Engineer: The target is a JAB domain-containing protein from an uncultured Duncaniella species: MKSYNIPIVKMIYVSDNYDMPQLKCSKDAFKAFRNSYDDGEIGMQEFFKVAYLNRANKLIGIHTVSIGGTASTVVDIKILLSGALTAKAESIMLCHNHPSGNRRPSCMDDNLTKKIVSAAALFEMKVLDHIIITPDPKAYYSYADEGKI

The starting binder is an antibody Fv: VH: DVQLQESGPSLVKPSQTLSLTCSVTGDLSAVYYISWIRKFPGNRLEYMGYVTLEGDTFYNPSLKSRISITRDTSKNQYYLDLNSVTTEDTATYYCANSSFRYWGQGTLVTVSA VL: DIVLTQSPATLSVTPGNSVSLSCRASQSIRRDLHWYQQKSHESPRLLIKYALWLMSGIPSRFRGRGRGTRFRLSINSVETEDFGMYFCQQVRQLPYTFGGGTKLEIK

Co-folded model of the target and the binder:
């Protein structure tokens, strides 16, 4: 039997910015998420993003988990949670955009949100909000503001 | 927006059952379960329990033998029954949604002979 | 059950001054603490969830801080509409429990 190399797994978090903002409310979250989009992206297709926060609610990073078509996007919760655990997030926030301009969440959005909240709770992580962004630069929907989280 | 409203009798005699209804209107997607909370004279708040849309319950152990929380999803109504009440059950009773973002206005129930 | 101890029981303040209210848990509840305001004849109003997160519609002069067993609610430049009762609630462990409250009143 020939010898073989055993795979090694390392987890690395890299940042070149140590002065990240503290997020205190849904409006702060909206501004941070909106700033993470490139020009014109919000109207073209759905992106699902996750913000990772530390114990002081400082933004550790924003991770684009999936990029979908014009009507929906597929979110891999394993990818989302692995990013959160690697970044040592104490809490997370969710964001996706509706290119159509409709701020209201769908039933699918609600079910996905519930599933992510349940999964995060197993790791003692809180989902503080889920923001829906539209091409309108001033408008958003907040699950937390609407009492869904 | 979600609106919660408690209803039921304001006066109950000792040893009887206190029965209250929480009616829920508006955006029902913000309701995963309904909690019952009461506030005693003197500003002490007590969490009584909850019922989910699926009918799963939690009851505060201090009330477990006396409390029942149920629901009728077709009416969007949630019910609190508290058996064998005493004057110590006099309180303002509230229902609240799962995030505690929305509360009913509260209903004062007095237990006296 | 997890006991929450609020102090002081009453806090008298002149409008325009700043105050800080304390809530202490009998064991670690991490960040699982909510703050409420309740005025006479009203239901509780959720101000801050999970220790730090300010609810929409609540003025930015309100700020929460703390984790573990020690939490504070700060109000910068108290306004007349801020007078009333303040409660903390732990949501870490069932049954959820509330503090005894702090009455904020005009001096």
């Amino acid at each position: 039997m020939k010898s073989y190399n055993i795979p090694i797994v390392k987890m690395i978090y890299v940042s070149d910015n140590y002065d990240m903002p503290q997020l205190k409310c849904s409006k702060d979250a909206f501004k941070a998420f909106r700033n993470s989009y490139d020009d014109g992206e919000i109207g073209m297709q759905e992106f699902f993003k996750v913000a990772y926060l530390n114990r002081a609610n400082k933004l550790i990073g924003i991770h684009t988990v999936s990029i979908g078509g014009t009507a929906s996007t597929v979110v891999d919760i394993k990818i989302l949670l692995s990013g959160a655990l690697t970044a040592k997030a104490e809490s997370i926030m969710l964001c996706h955009n509706h290119p159509s301009g409709n701020r209201r969440p769908s039933c699918m959005d609600d079910n996905l949100t519930k599933k992510i909240v349940s999964a995060a709770a197993l790791f003692e992580m809180k989902v503080l909000d889920h923001i829906i962004i539209t091409p309108d630069p001033k408008a958003y929907y907040s699950y937390a503001d609407e009492g869904k989280i | 927006d979600v609106q919660l409203q408690e209803s039921g009798p304001s006066l109950v005699k000792p040893s009887q059952t206190l029965s209250l209804t929480c009616s829920v209107t508006g955006d029902l997607s913000a309701v995963y379960y309904i909690s019952w909370i009461r506030k005693f004279p003197g500003n002490r708040l007590e969490y009584m329990g909850y019922v989910t849309l699926e009918g799963d319950t939690f009851y505060n152990p201090s009330l477990k033998s006396r409390i029942s929380i149920t629901r009728d999803t077709s009416k969007n109504q949630y019910y609190l029954d508290l058996n064998s009440v005493t004057t110590e059950d006099t309180a303002t009773y509230y229902c609240a949604n799962s995030s505690f973002r929305y509360w009913g206005q509260g209903t004062l129930v007095t237990v006296s002979a | 059950d997890i006991v929450l101890t609020q102090s002081p029981a009453t806090l008298s303040v002149t409008p325009g001054n700043s105050v800080s209210l304390s809530c202490r848990a009998s064991q670690s509840i991490r960040r699982d603490l909510h703050w409420y305001q309740q005025k006479s004849h009203e239901s509780p109003r959720l101000l801050i969830k999970y220790a730090l997160w300010l609810m929409s519609g609540i003025p930015s002069r309100f700020r929460g801080r703390g984790r573990g067993t020690r939490f504070r609610l700060s109000i910068n430049s108290v306004e007349t509409e801020d007078f009333g009762m303040y409660f903390c609630q732990q949501v870490r462990q069932l049954p959820y429990t509330f503090g005894g409250g702090t009455k904020l009143e005009i001096k």

Where do they meet?

Analyst: The heavy chain meets the target's C-terminal end, around Asp145 to Lys148. The light chain covers target Leu23 to Cys25, Arg55 to Asn57, Met93, and Glu124 to Leu128. Numbering is sequential along each chain. All structures and binding effects here are predictions, not measurements, and may be mistaken.

Engineer: The first trial is heavy S29V, in CDR-H1, where the serine hydrogen-bonds to target Lys148. What happens?

Analyst: The predicted effect is strongly negative, and the complex can no longer be modelled reliably. Losing the hydroxyl and adding a branched side chain may both matter.

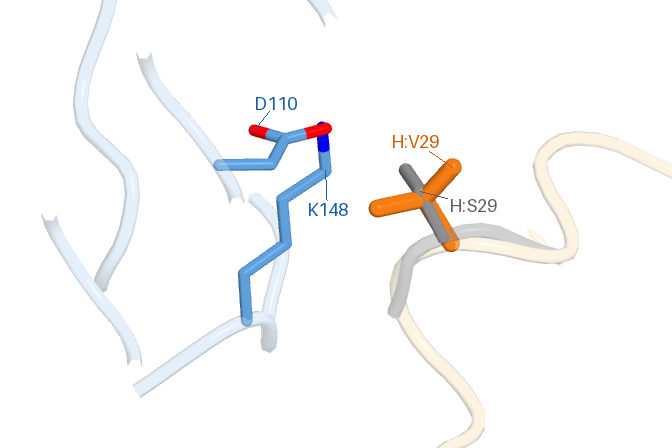
Heavy S29V near target Asp110 and Lys148, with the old side chain gray, the new one orange and target residues blue. Dashes in these pictures mark polar contacts in a single prediction; the discussion ignores those that don't recur across predictions.

Engineer: Heavy Tyr32, in the same loop, rests against target Lys114 and Lys148 and bonds to the latter's backbone. What about Y32L?

Analyst: It is predicted to be tolerated, with no gain, so the parent sequence stays. Leucine keeps only the Lys114 contact, and light Tyr50 leaves target Leu128. A new salt bridge from heavy Asp27 to target Arg104 may compensate.

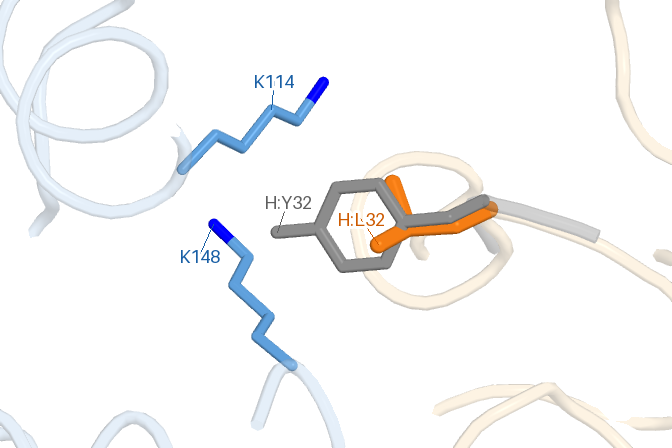
Heavy Y32L with target Lys114 and Lys148.

Engineer: And heavy A30V, Y32V and S99G together? Ala30 grazes target Glu146 to Lys148, Tyr32 meets those two lysines, and Ser99 in CDR-H3 lies against target Gly147, bonding to its backbone.

Analyst: That is expected to hurt badly, and no dependable binding geometry emerges. Glycine cannot supply serine's side-chain bond and may loosen the loop, but the three effects cannot be separated.

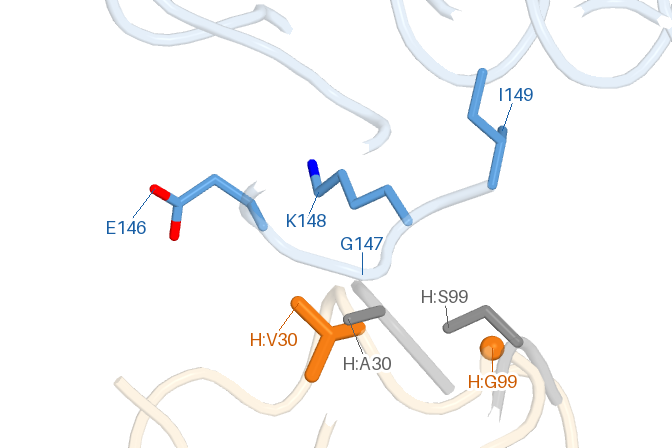
Heavy A30V and S99G beside target Glu146 to Ile149.

Engineer: In CDR-L2, light Leu52 sits against target Ala56 and Asn57. How does L52W fare?

Analyst: The modelled interaction is about as strong as before, and leucine stays. Tryptophan reaches target Leu23, Lys24, Leu53 and Leu128 and bonds to Asn57, while light Tyr50 loses its Leu128 contact. The contacts do not explain why this wider reach brings no gain.

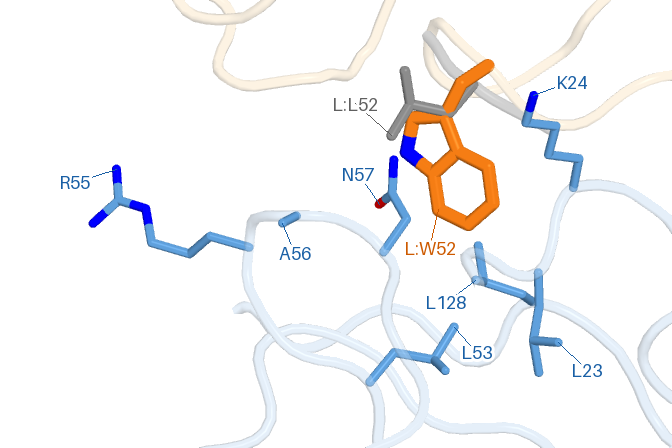
Light L52W among target Leu23, Lys24, Leu53, Asn57 and Leu128.

Engineer: Nearby, light Leu54 makes a backbone-to-backbone hydrogen bond with target Lys24. What does L54F do?

Analyst: The predicted effect is positive, and it enters the parent sequence. The backbone bond remains, and the ring now lies against Lys24. Covering the lysine's hydrocarbon stem probably outweighs the contact lost between light Tyr50 and target Leu128.

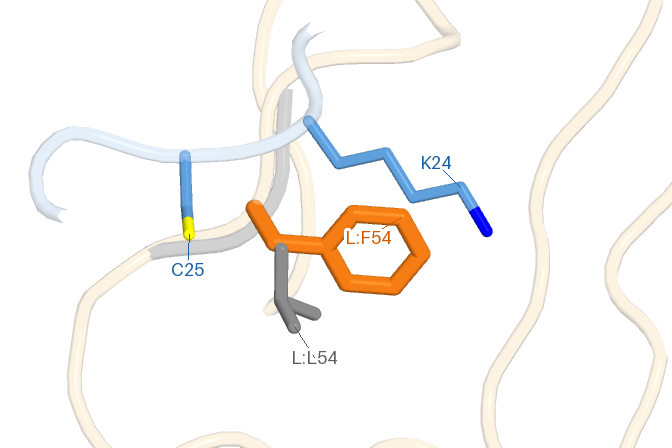
Light L54F with target Lys24 and Cys25.

Engineer: Next come heavy Y32S and S99T with light M55L. Tyr32 now touches only target Lys114, Ser99 bonds to Gly147, and Met55 in CDR-L2 skims target Ala144. The result?

Analyst: The modelled interaction gets stronger, and all three are carried forward. Heavy Thr99 keeps the bond and also touches target Ile149, plausibly through its extra methyl group. Heavy Ser32 has no lasting contact, light Leu55 stays peripheral, and light Ser56 gains hydrogen bonds to target Asp145. No single replacement can take the credit.

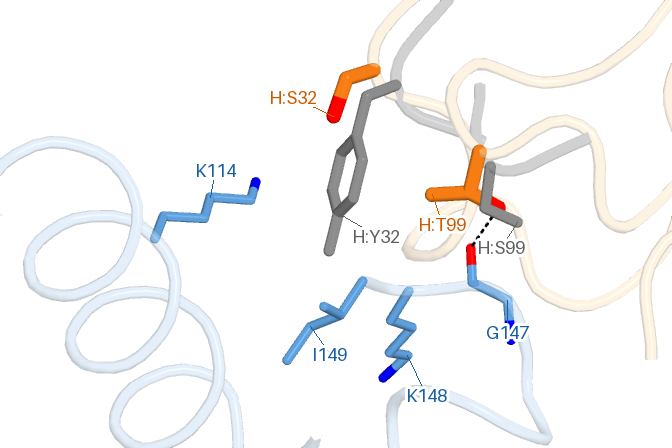
Heavy S99T and Y32S with target Lys114 and Gly147 to Ile149.

Engineer: Heavy Tyr102, in CDR-H3, leans on target Glu146 and bonds to its backbone. What about Y102F?

Analyst: The predicted effect is neutral, so tyrosine stays. Phenylalanine loses the bond but keeps the packing, and the backbone of heavy Asp1 picks up a bond to Glu146. The hydroxyl seems dispensable.

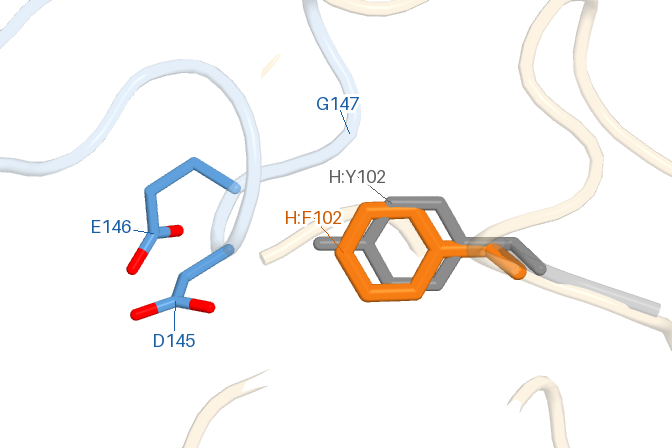
Heavy Y102F beside target Asp145, Glu146 and Gly147.

Engineer: Suppose heavy Y102L comes with light L52V and R92A. The old residues meet target Glu146, Ala56 with Asn57, and Glu124 respectively, the last through a salt bridge from CDR-L3.

Analyst: This is predicted to be damaging and is dropped. Heavy Leu102 and light Ala92 make no steady contact, and light Val52 only brushes the target. Light Arg30 also loses a salt bridge to target Glu90. Lost packing and charge pairing could both contribute.

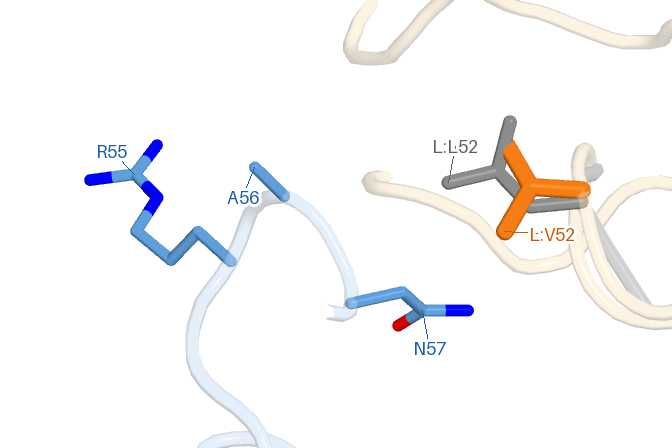
Light L52V with target Arg55, Ala56 and Asn57.

Engineer: What if light L52Q alone replaces that leucine against target Ala56 and Asn57?

Analyst: It is expected neither to help nor to hurt, and the parent sequence stands. Glutamine makes only glancing contacts, which suggests that close packing here contributes little.

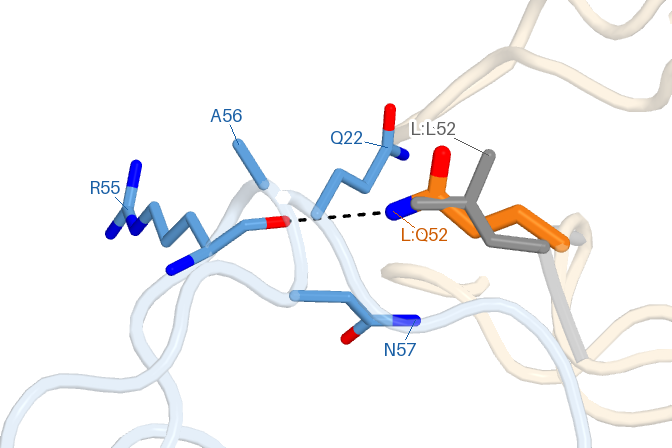
Light L52Q near target Gln22 and Arg55 to Asn57.

Engineer: Heavy Arg101, in CDR-H3, bonds to the backbone of target Asp145 and covers Gly147. How does R101F do?

Analyst: Predicted binding is about level, so arginine remains. The ring still covers Gly147, now joined by heavy Tyr102, while light Ser56 trades its side-chain bond to Asp145 for packing. Added surface contact may offset the lost bonds.

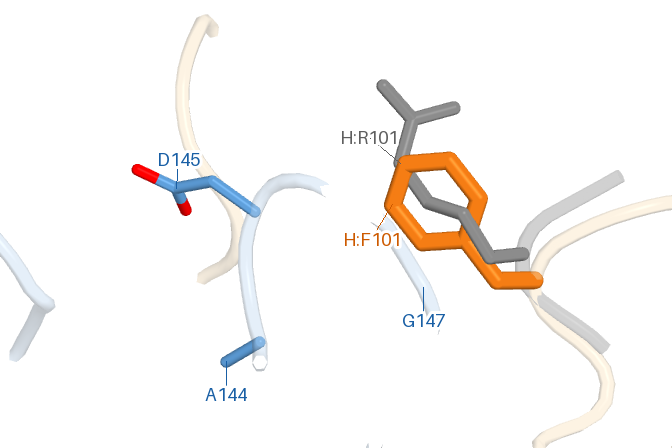
Heavy R101F with target Ala144, Asp145 and Gly147.

Engineer: Another trial combines heavy T99S with light R31K and F54L. Thr99 touches target Gly147 and Ile149, Arg31 in CDR-L1 bonds to target Asn57, and Phe54 covers target Lys24. What follows?

Analyst: The modelled interaction gets much weaker. Light Lys31 bonds to target Ser91 and touches Lys126 instead. The two reversions give up the Ile149 and Lys24 packing, and light Ser56 loses its side-chain bond to target Asp145. Undoing earlier gains is a likely cause, though the lysine's share is unknown.

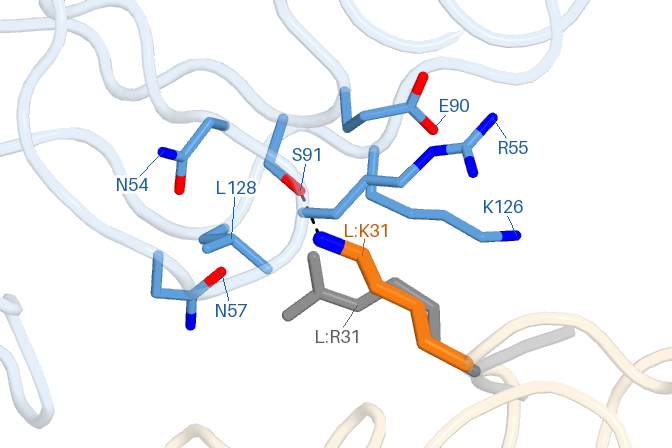
Light R31K among target Asn57, Glu90, Ser91 and Lys126.

Engineer: How about light R31Y, Y50W and L52D? Arg31 bonds to target Asn57, Tyr50 in CDR-L2 rests on target Lys126, and Leu52 meets target Ala56 and Asn57.

Analyst: The set is predicted to be severely damaging. Both new rings touch Lys126, Trp50 also reaches target Leu128, and Asp52 bonds to Asn57. Those contacts do not explain the drop, though crowding or a partly buried carboxylate might.

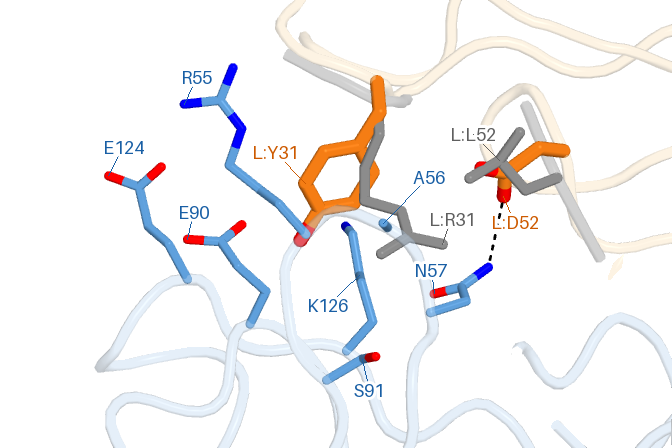
Light R31Y and L52D with target Arg55 to Asn57 and Lys126.

Engineer: Back in CDR-H1, heavy Ala30 just grazes target Glu146 to Lys148. What does A30S bring?

Analyst: It is predicted to be tolerated, without enough change to be kept. Serine bonds to the Glu146 backbone, perhaps merely replacing a bond to water.

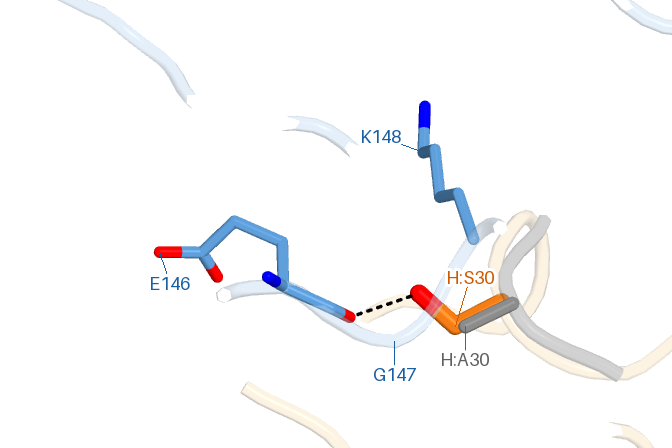
Heavy A30S beside target Glu146, Gly147 and Lys148.

Engineer: Now take light R31L, Y50E and S56H. Their present target partners are Asn57, Lys126 and Asp145, respectively.

Analyst: Together they are expected to hurt greatly. Glu50 forms a salt bridge with Lys126, but Leu31 hardly reaches the target, His56 swaps a side-chain bond for packing, and light Leu52 leaves target Ala56. A charge pair may be a poor substitute for the tyrosine ring, although this trial does not isolate that.

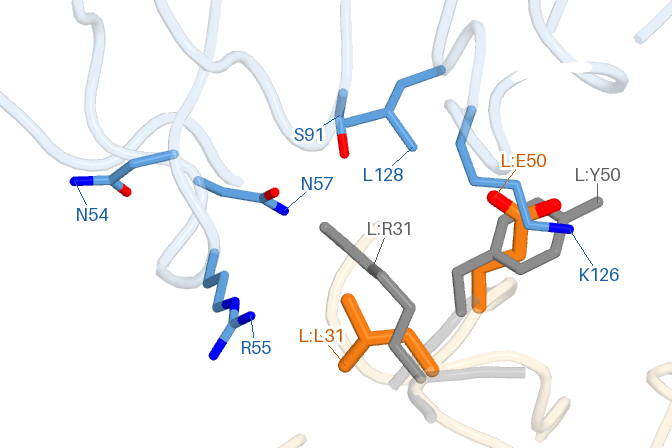
Light R31L and Y50E near target Arg55, Asn57, Lys126 and Leu128.

Engineer: Light Trp53, in CDR-L2, nestles among target Leu23, Lys24, Cys25, Met93, Leu128 and Asp129. What happens with W53Y?

Analyst: This replacement is predicted to be advantageous and joins the parent sequence. Tyrosine keeps that packing except for Leu23, and adds hydrogen bonds to target Asp129 and the Ser26 backbone. A ring tipped with a hydroxyl seems to suit this hydrophobic patch with polar edges.

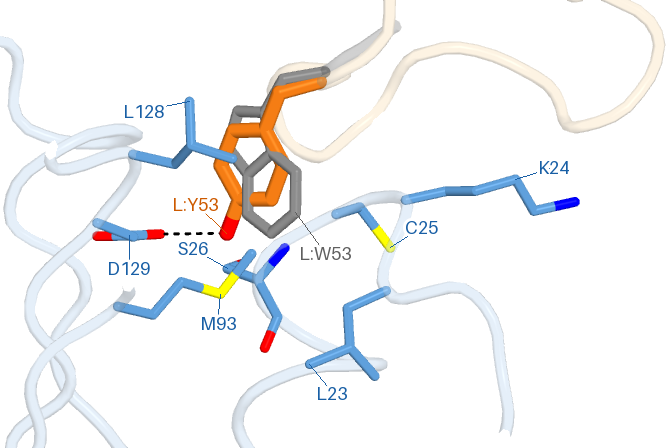
Light W53Y among target Leu23 to Ser26, Met93, Leu128 and Asp129.

Engineer: Light Arg31, in CDR-L1, still hydrogen-bonds to target Asn57. How does R31F fare on its own?

Analyst: The modelled interaction stays about the same, so the parent sequence keeps arginine. Phenylalanine gives up the bond and rests against target Lys126, which may be an even trade. Arginine therefore seems dispensable here, and its loss alone is unlikely to explain the large drops in the combinations that replace it.

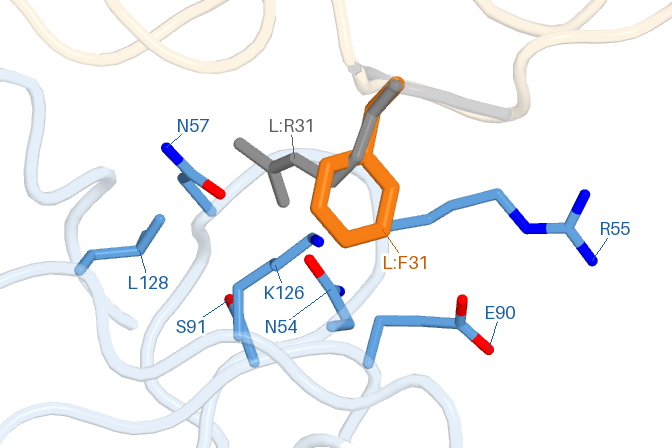
Light R31F near target Arg55, Asn57, Lys126 and Leu128.

Engineer: And heavy D27L and S29Y with light D32E? In CDR-H1, Asp27 has no stable contact and Ser29 bonds to target Lys148. Asp32, in CDR-L1, forms a salt bridge with target Lys126.

Analyst: The predicted effect is sharply negative, leaving no trustworthy structure to inspect. That echoes heavy S29V and makes the lost serine a suspect, but the other replacements may contribute.

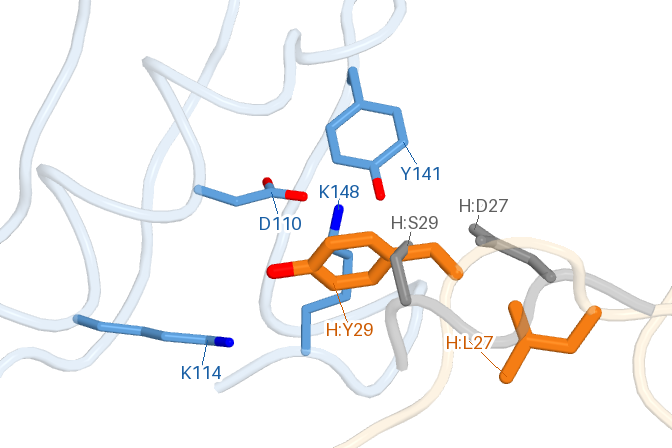
Heavy S29Y and D27L, laid onto the earlier design's pose, near target Asp110, Lys114, Tyr141 and Lys148.

Engineer: Which design comes out best overall?

Analyst: The one carrying heavy Y32S and S99T with light W53Y, L54F and M55L. It is predicted to be far better than the start, with a confidently modelled interface: VH: DVQLQESGPSLVKPSQTLSLTCSVTGDLSAVSYISWIRKFPGNRLEYMGYVTLEGDTFYNPSLKSRISITRDTSKNQYYLDLNSVTTEDTATYYCANSTFRYWGQGTLVTVSA VL: DIVLTQSPATLSVTPGNSVSLSCRASQSIRRDLHWYQQKSHESPRLLIKYALYFLSGIPSRFRGRGRGTRFRLSINSVETEDFGMYFCQQVRQLPYTFGGGTKLEIK

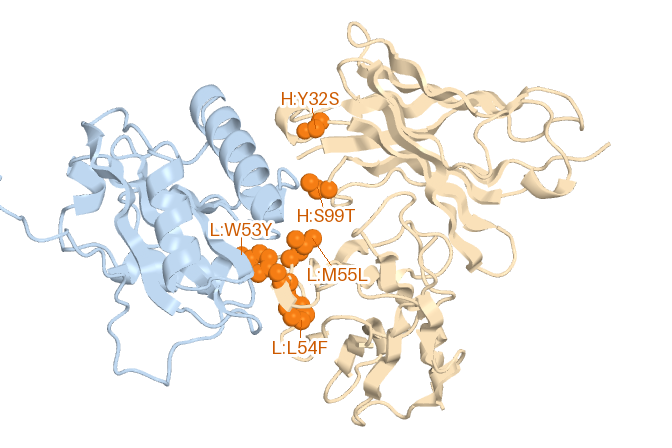
The whole final complex, with the target pale blue, the binder pale orange and side chains that differ from the start as orange spheres.

Engineer: So what does this target want from a binder?

Analyst: The predictions most clearly favor two aromatics in CDR-L2: light Tyr53, packing by target Met93 and Leu128 while bonding to Ser26 and Asp129, and light Phe54 against target Lys24.

At the target's C-terminal end they favor small hydroxyl side chains: heavy Ser29 for Lys148, heavy Thr99 for Gly147 and Ile149, and light Ser56 for Asp145, though the last two are only varied in combinations. Heavy 102 accepts either tyrosine or phenylalanine against target Glu146. The best design also keeps light Asp32 and Tyr50 at target Lys126, and light Arg30 and Arg92 paired with target Glu124.

Heavy 30, 32 and 101 and light 31 and 52 tolerate the single replacements tried, but extra contacts there bring no predicted gain. The predictions argue against a larger, more hydrophobic residue at heavy 29 and, less certainly, against replacing light Tyr50, shrinking heavy 99 or 102, or removing the salt bridges.